Editing a nanobody against UPF0235 protein FHP06_08210

The target is UPF0235 protein FHP06_08210 from Actinomycetota, possibly just one domain of it: MRVTIRVRPGARKPEVGGTHDGALVVKVAAVPEGGRATQAALVALAEALGVPRRDVTLVTGMTSRTKIVEIPEESAPVYEALTHLP

The starting binder is a 122-residue nanobody: QVQLQESGGGLVQAGGSLRLSCAASGTISGVFLWGWYRQAPGKERELVAGITRNGGTFYADSVKGRFTISRDNAKNTVYLQMNSLKPEDTAVYYCAVLKRASSSSSYAKIYWGQGTQVTVSS

Co-folded model of the target and the binder:
Amino acid sequence: MRVTIRVRPGARKPEVGGTHDGALVVKVAAVPEGGRATQAALVALAEALGVPRRDVTLVTGMTSRTKIVEIPEESAPVYEALTHLP
Amino acid sequence: QVQLQESGGGLVQAGGSLRLSCAASGTISGVFLWGWYRQAPGKERELVAGITRNGGTFYADSVKGRFTISRDNAKNTVYLQMNSLKPEDTAVYYCAVLKRASSSSSYAKIYWGQGTQVTVSS
């Protein structure tokens, strides 16, 4: 399934939860250069969903804070719950 | 590692009330979210209500104002009070918890109860 995420680089620690304009917020410690924030966001999302990193793939938004990501259908219950976190 | 047992389901007339309970046993350290999901025949399982470790609650729009989630930490039990029930609320209701696998892992795991049937007749 495809979901929209909003990446926030430069956070003190990785954190996944809540929404910004309907996009799941993914906070990462990595800086926003060299694709580091993107890769860190996909890792953090996979960890928060409890799925293998290889099952989380970028669809669009390599250079955008707002990204479309492919995740396993089986993770939908966890994804939905994460969107409601404060 | 965590076992969840739902109870309190049954048959009720529209406009009636039911209270679901979910008793947790096993290792509950690391649980950060307790939830109720439901699945009607031929439909996908949907989140109904949840409560966070800090006590924050949230609800699906379809149940907001009618359902109330609560937690009794002394009993490791989560409740769903369902008021003003409608035929559309007919489903199997599942208790769930999201737990981190260990303090050194950020991996979330979801644990499911076996479900309790709720049937709302007109």

Numbering is sequential along each chain, with no antibody scheme applied. All structures and binding effects here are computed, and none has been measured.

The nanobody sits against two helical stretches of the target. Along one, binder Y37 and W112 rest on target P77, with Y37 also hydrogen bonding to its backbone. Binder I110, L47, L33 and F58 meet target V78, E80, A81 and H84, respectively. On the other, CDR3 residues S106, Y107 and A108 gather around target E47.

1. The first edit is S to R at position 104, a CDR3 site with no stable target contact. The R104 form is predicted to grip about as tightly, so the starting sequence remains the working design. Arginine finds no steady partner either, which probably explains the indifference.

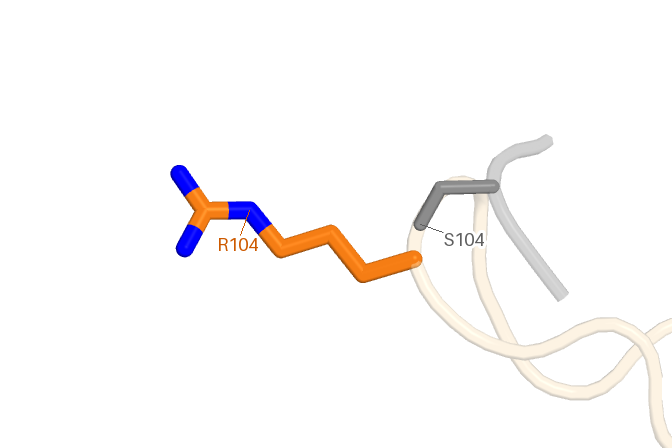
S to R at position 104, with the old binder overlaid on the new pose and no target residue near enough to draw; close-ups show old side chains in gray, new ones in orange and target residues in blue. The close-ups each come from a single predicted structure, whose polar contacts are dashed; some don't hold up in repeat predictions, and the text doesn't count them.

2. Next is F to L at position 58 in CDR2, where the ring lies against target H84. Once leucine is introduced, the predicted interaction weakens sharply, and F58 stays. The variant cannot be placed reliably, but a flat aromatic face plausibly suits histidine better than a branched chain does.

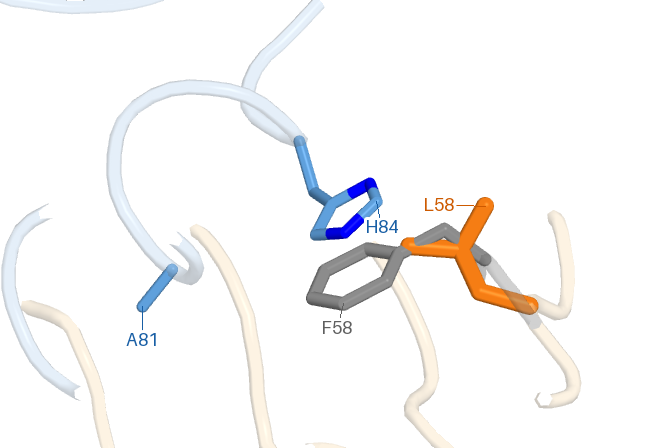
F to L at position 58, with target A81 and H84.

3. Y to S at position 107 replaces a CDR3 tyrosine resting on target E47. In silico, affinity improves, and this becomes the working design. Serine still contacts E47, suggesting that the ring is unnecessary bulk.

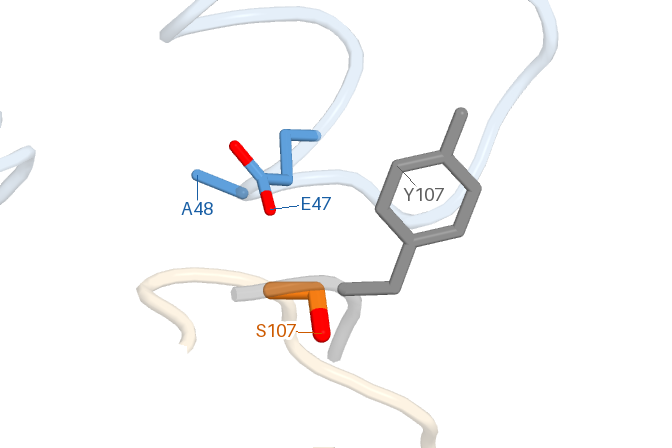
Y to S at position 107, with target E47 and A48.

4. T to R at position 52 changes a CDR2 residue that only grazes target L85. The edit is predicted to be strongly detrimental and is dropped. Arginine hydrogen bonds to the backbone of target H84, and binder L47 also gains contact with H84, so the contacts do not explain the loss.

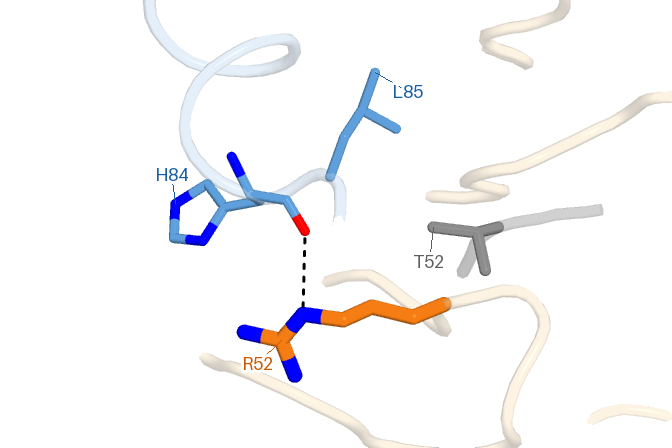
T to R at position 52, with target H84 and L85.

5. S to F at position 107 swaps out the serine touching target E47. With phenylalanine, the binder is expected to bind less tightly, so serine stays. The ring lies against target G50 instead. Both aromatics trail serine, which points to a preference for something small.

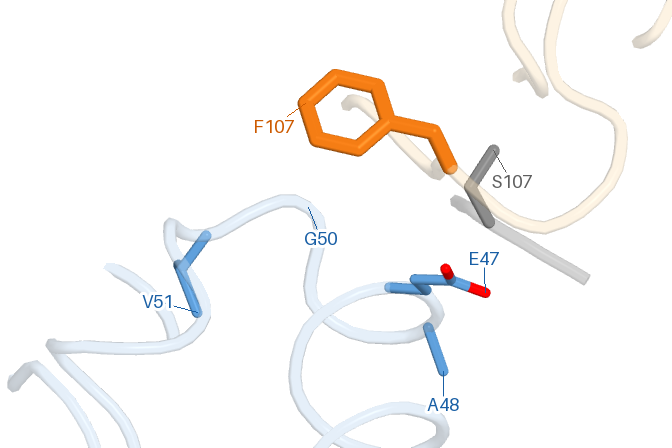
S to F at position 107, with target E47, A48, G50 and V51.

6. F to H at position 32 alters a CDR1 ring in contact with target L82 and L85. With histidine in place, modelled engagement is far worse, and the edit is discarded. Histidine retains only L85. Binder L98 picks up both leucines, but binder A108 loses its backbone hydrogen bond to target E47. A polar ring probably suits this greasy patch poorly.

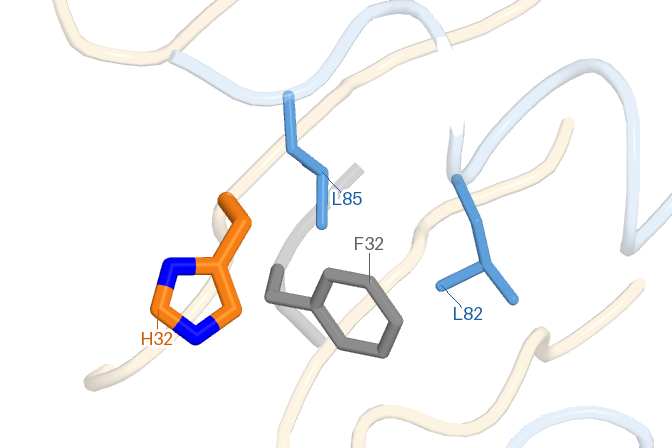
F to H at position 32, with target L82 and L85.

7. L to D at position 98 changes a CDR3 leucine nestled against target A81. The D98 form is predicted to grip far less tightly, so leucine remains. No dependable pose emerges. The likely cost is burying a charge against a nonpolar surface.

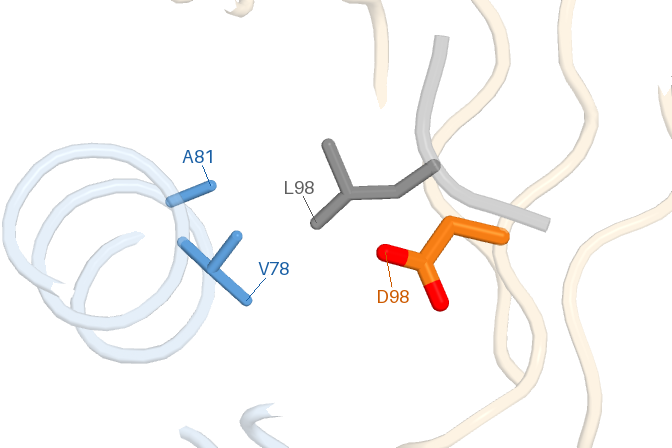
L to D at position 98, with target V78 and A81.

8. A to L at position 108 edits a residue whose backbone hydrogen bonds to those of target E47 and A48. Once leucine is introduced, the computed interaction weakens greatly, and alanine stays. The pose shifts, leaving leucine only brushing target V16, E47, A48 and L85. Some contacts form elsewhere, but binder W112 leaves target P77. Leucine may be too long for this space.

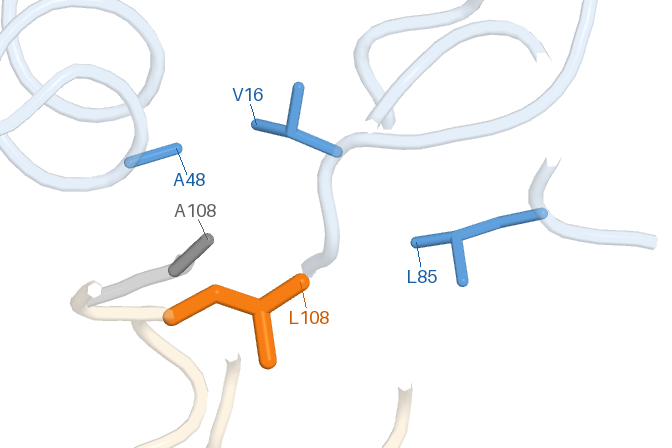
A to L at position 108, with the old binder overlaid on the new pose, beside target V16, A48 and L85.

9. S to P at position 106 replaces a serine that now only skims target P14, E47 and A48. In silico, affinity rises, and proline joins the working design. It settles against P14 and E47, and binder S103 gains a backbone hydrogen bond to target K13, though binder S107 loosens from E47. Proline probably adds compact nonpolar surface while stiffening the loop.

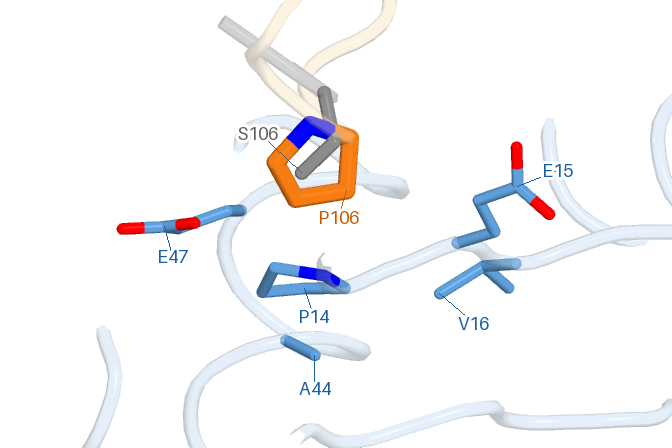
S to P at position 106, with target P14, E15, V16, A44 and E47.

10. This variant combines L to W at position 98 with S to I at position 107. The leucine contacts target A81, and the serine lightly touches target E47 and A48. The pair is predicted to be very detrimental, and neither edit is kept. In a different pose, tryptophan meets target V78 and hydrogen bonds to the A48 backbone, while isoleucine lands on target E15. Added bulk may force the move, but neither edit can be singled out.

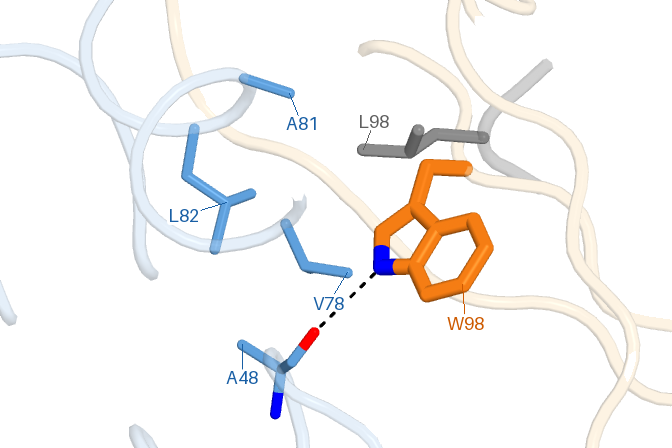
L to W at position 98, with target A48, V78, A81 and L82.

11. Three edits come together: F to L at position 32, R to S at position 53 and I to L at position 110. F32 contacts target L82 and L85, R53 has no lasting partner, and I110 meets target V78. The binder is expected to bind more tightly, and all three carry forward. L32 keeps L85, S53 stays free, and L110 spans target P77 and V78. Binder L33 and L98 gain target L85 and binder T52 gains target P86, while binder L47 loses target A81. Nonpolar fit seems better, though the credit cannot be divided.

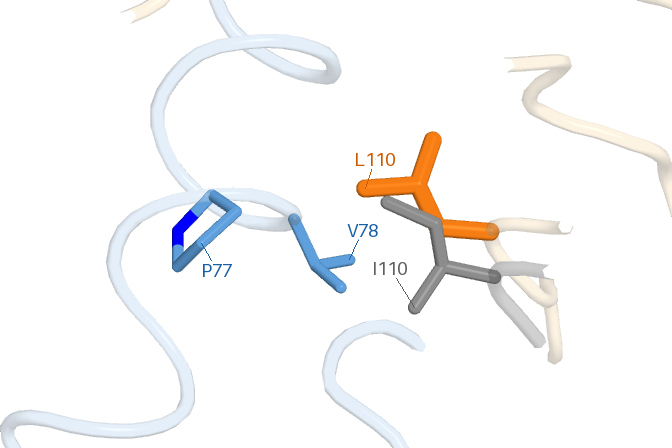
I to L at position 110, with target P77 and V78.

12. T to R at position 52 returns, with the threonine now against target P86. With arginine in place, modelled engagement is about equal, and the working design keeps threonine. Arginine contacts target H84 and bonds to its backbone, while binder L33 loses target A81. These may offset each other. The contrast with variant 4 suggests that the surrounding sequence matters.

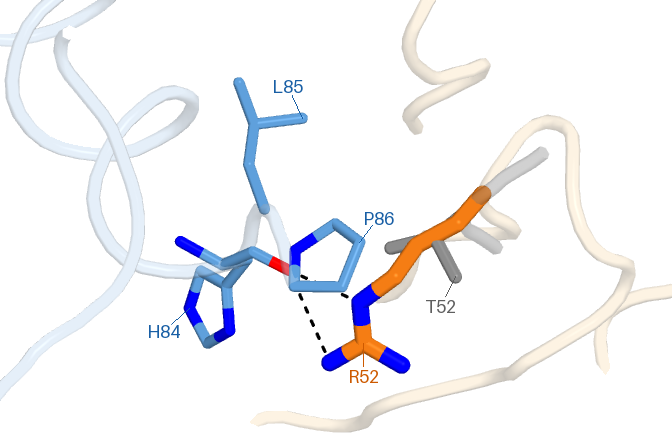
T to R at position 52, with target H84, L85 and P86.

13. N to D at position 54 is paired with A to V at position 108. The asparagine grazes target P86, and the alanine now only skims target E47 and A48. This form is predicted to grip more tightly and becomes the working design. D54 sits against P86, V108 reaches target L82, and binder P106 adds target V16. The shorter valine may fit where leucine did not, but its effect is not separated from the aspartate's.

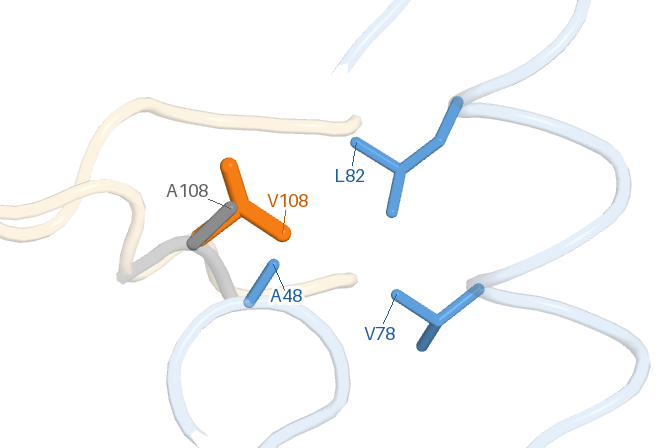
A to V at position 108, with target A48, V78 and L82.

14. T to R at position 52 now comes with S to A at position 107. The threonine touches target P86, and the serine hydrogen bonds to the backbone of target E47. Once both are introduced, the predicted interaction is essentially unaltered, and neither is adopted. Arginine bonds to the target H84 backbone and meets L85, while alanine only brushes E47 and A48. Binder D54 loses P86, and binder S103 loses its bond to target K13. At 107, small size may matter more than the hydroxyl, though arginine could mask a cost.

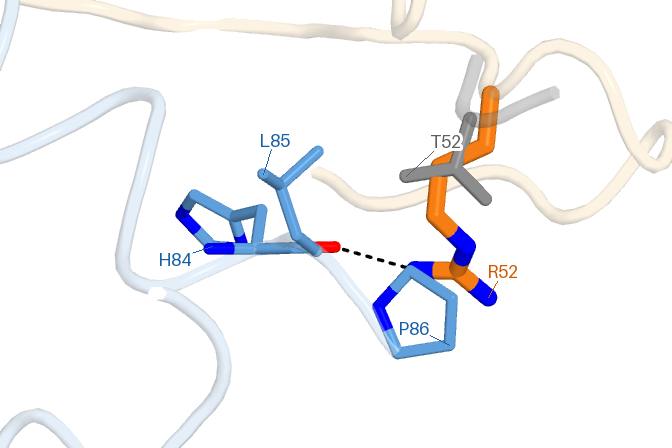
T to R at position 52, with target H84, L85 and P86.

15. P to H at position 106 replaces a proline tucked among target P14, E15, V16, A44 and E47. In silico, affinity declines, so proline stays. Histidine contacts target K13 and P14 and bonds to the P14 backbone, but binder S103 loses its bond to K13. The new bond apparently cannot replace proline's snug fit.

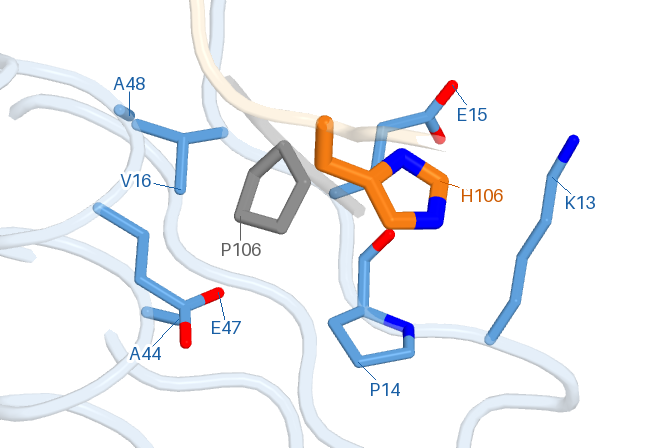
P to H at position 106, with target K13, P14, E15, V16, A44, E47 and A48.

16. L to V at position 110 shortens the side chain spanning target P77 and V78. The edit is predicted to be highly detrimental, and leucine is retained. Valine hardly reaches V78. Binder L47 regains target A81 but loses its backbone bond to target E80, while binder L98 and P106 lose target L85 and V16, respectively. Valine is probably too short to support this part of the interface.

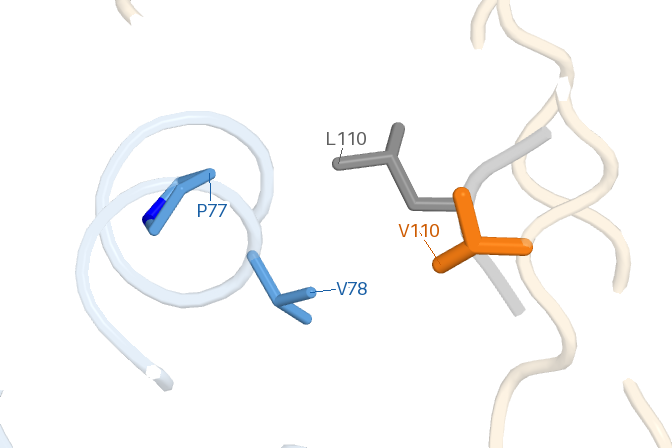
L to V at position 110, with target P77 and V78.

The best design overall is variant 13, which has a confidently modelled interface and is predicted to bind far better than the start: QVQLQESGGGLVQAGGSLRLSCAASGTISGVLLWGWYRQAPGKERELVAGITSDGGTFYADSVKGRFTISRDNAKNTVYLQMNSLKPEDTAVYYCAVLKRASSSSPSVKLYWGQGTQVTVSS

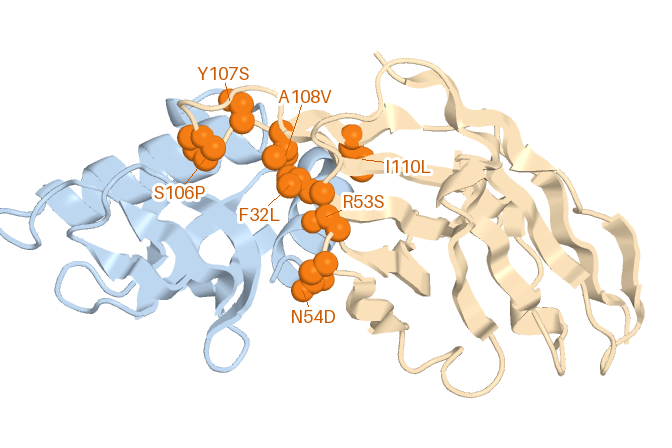
The final complex, with the target in pale blue, the binder in pale orange and side chains that differ from the start as orange spheres.

The predictions favor mostly nonpolar coverage of the target from P77 to L85. On the binder, that means an aromatic at 58 against target H84, leucine at 98 against A81 and L85, and a side chain longer than valine at 110 over P77 and V78. Leucine at 32 and valine at 108 fit this picture, though both arrive alongside other edits. Binder L33, Y37, L47 and W112 also carry the interface but are never varied.

Near target P14 and E47, the predictions favor proline at binder position 106 and a small residue at 107. They disfavor histidine at 32 or 106, aspartate at 98, aromatics at 107 and leucine at 108. Arginine at 52 brings no predicted gain in any variant, despite its extra hydrogen bond.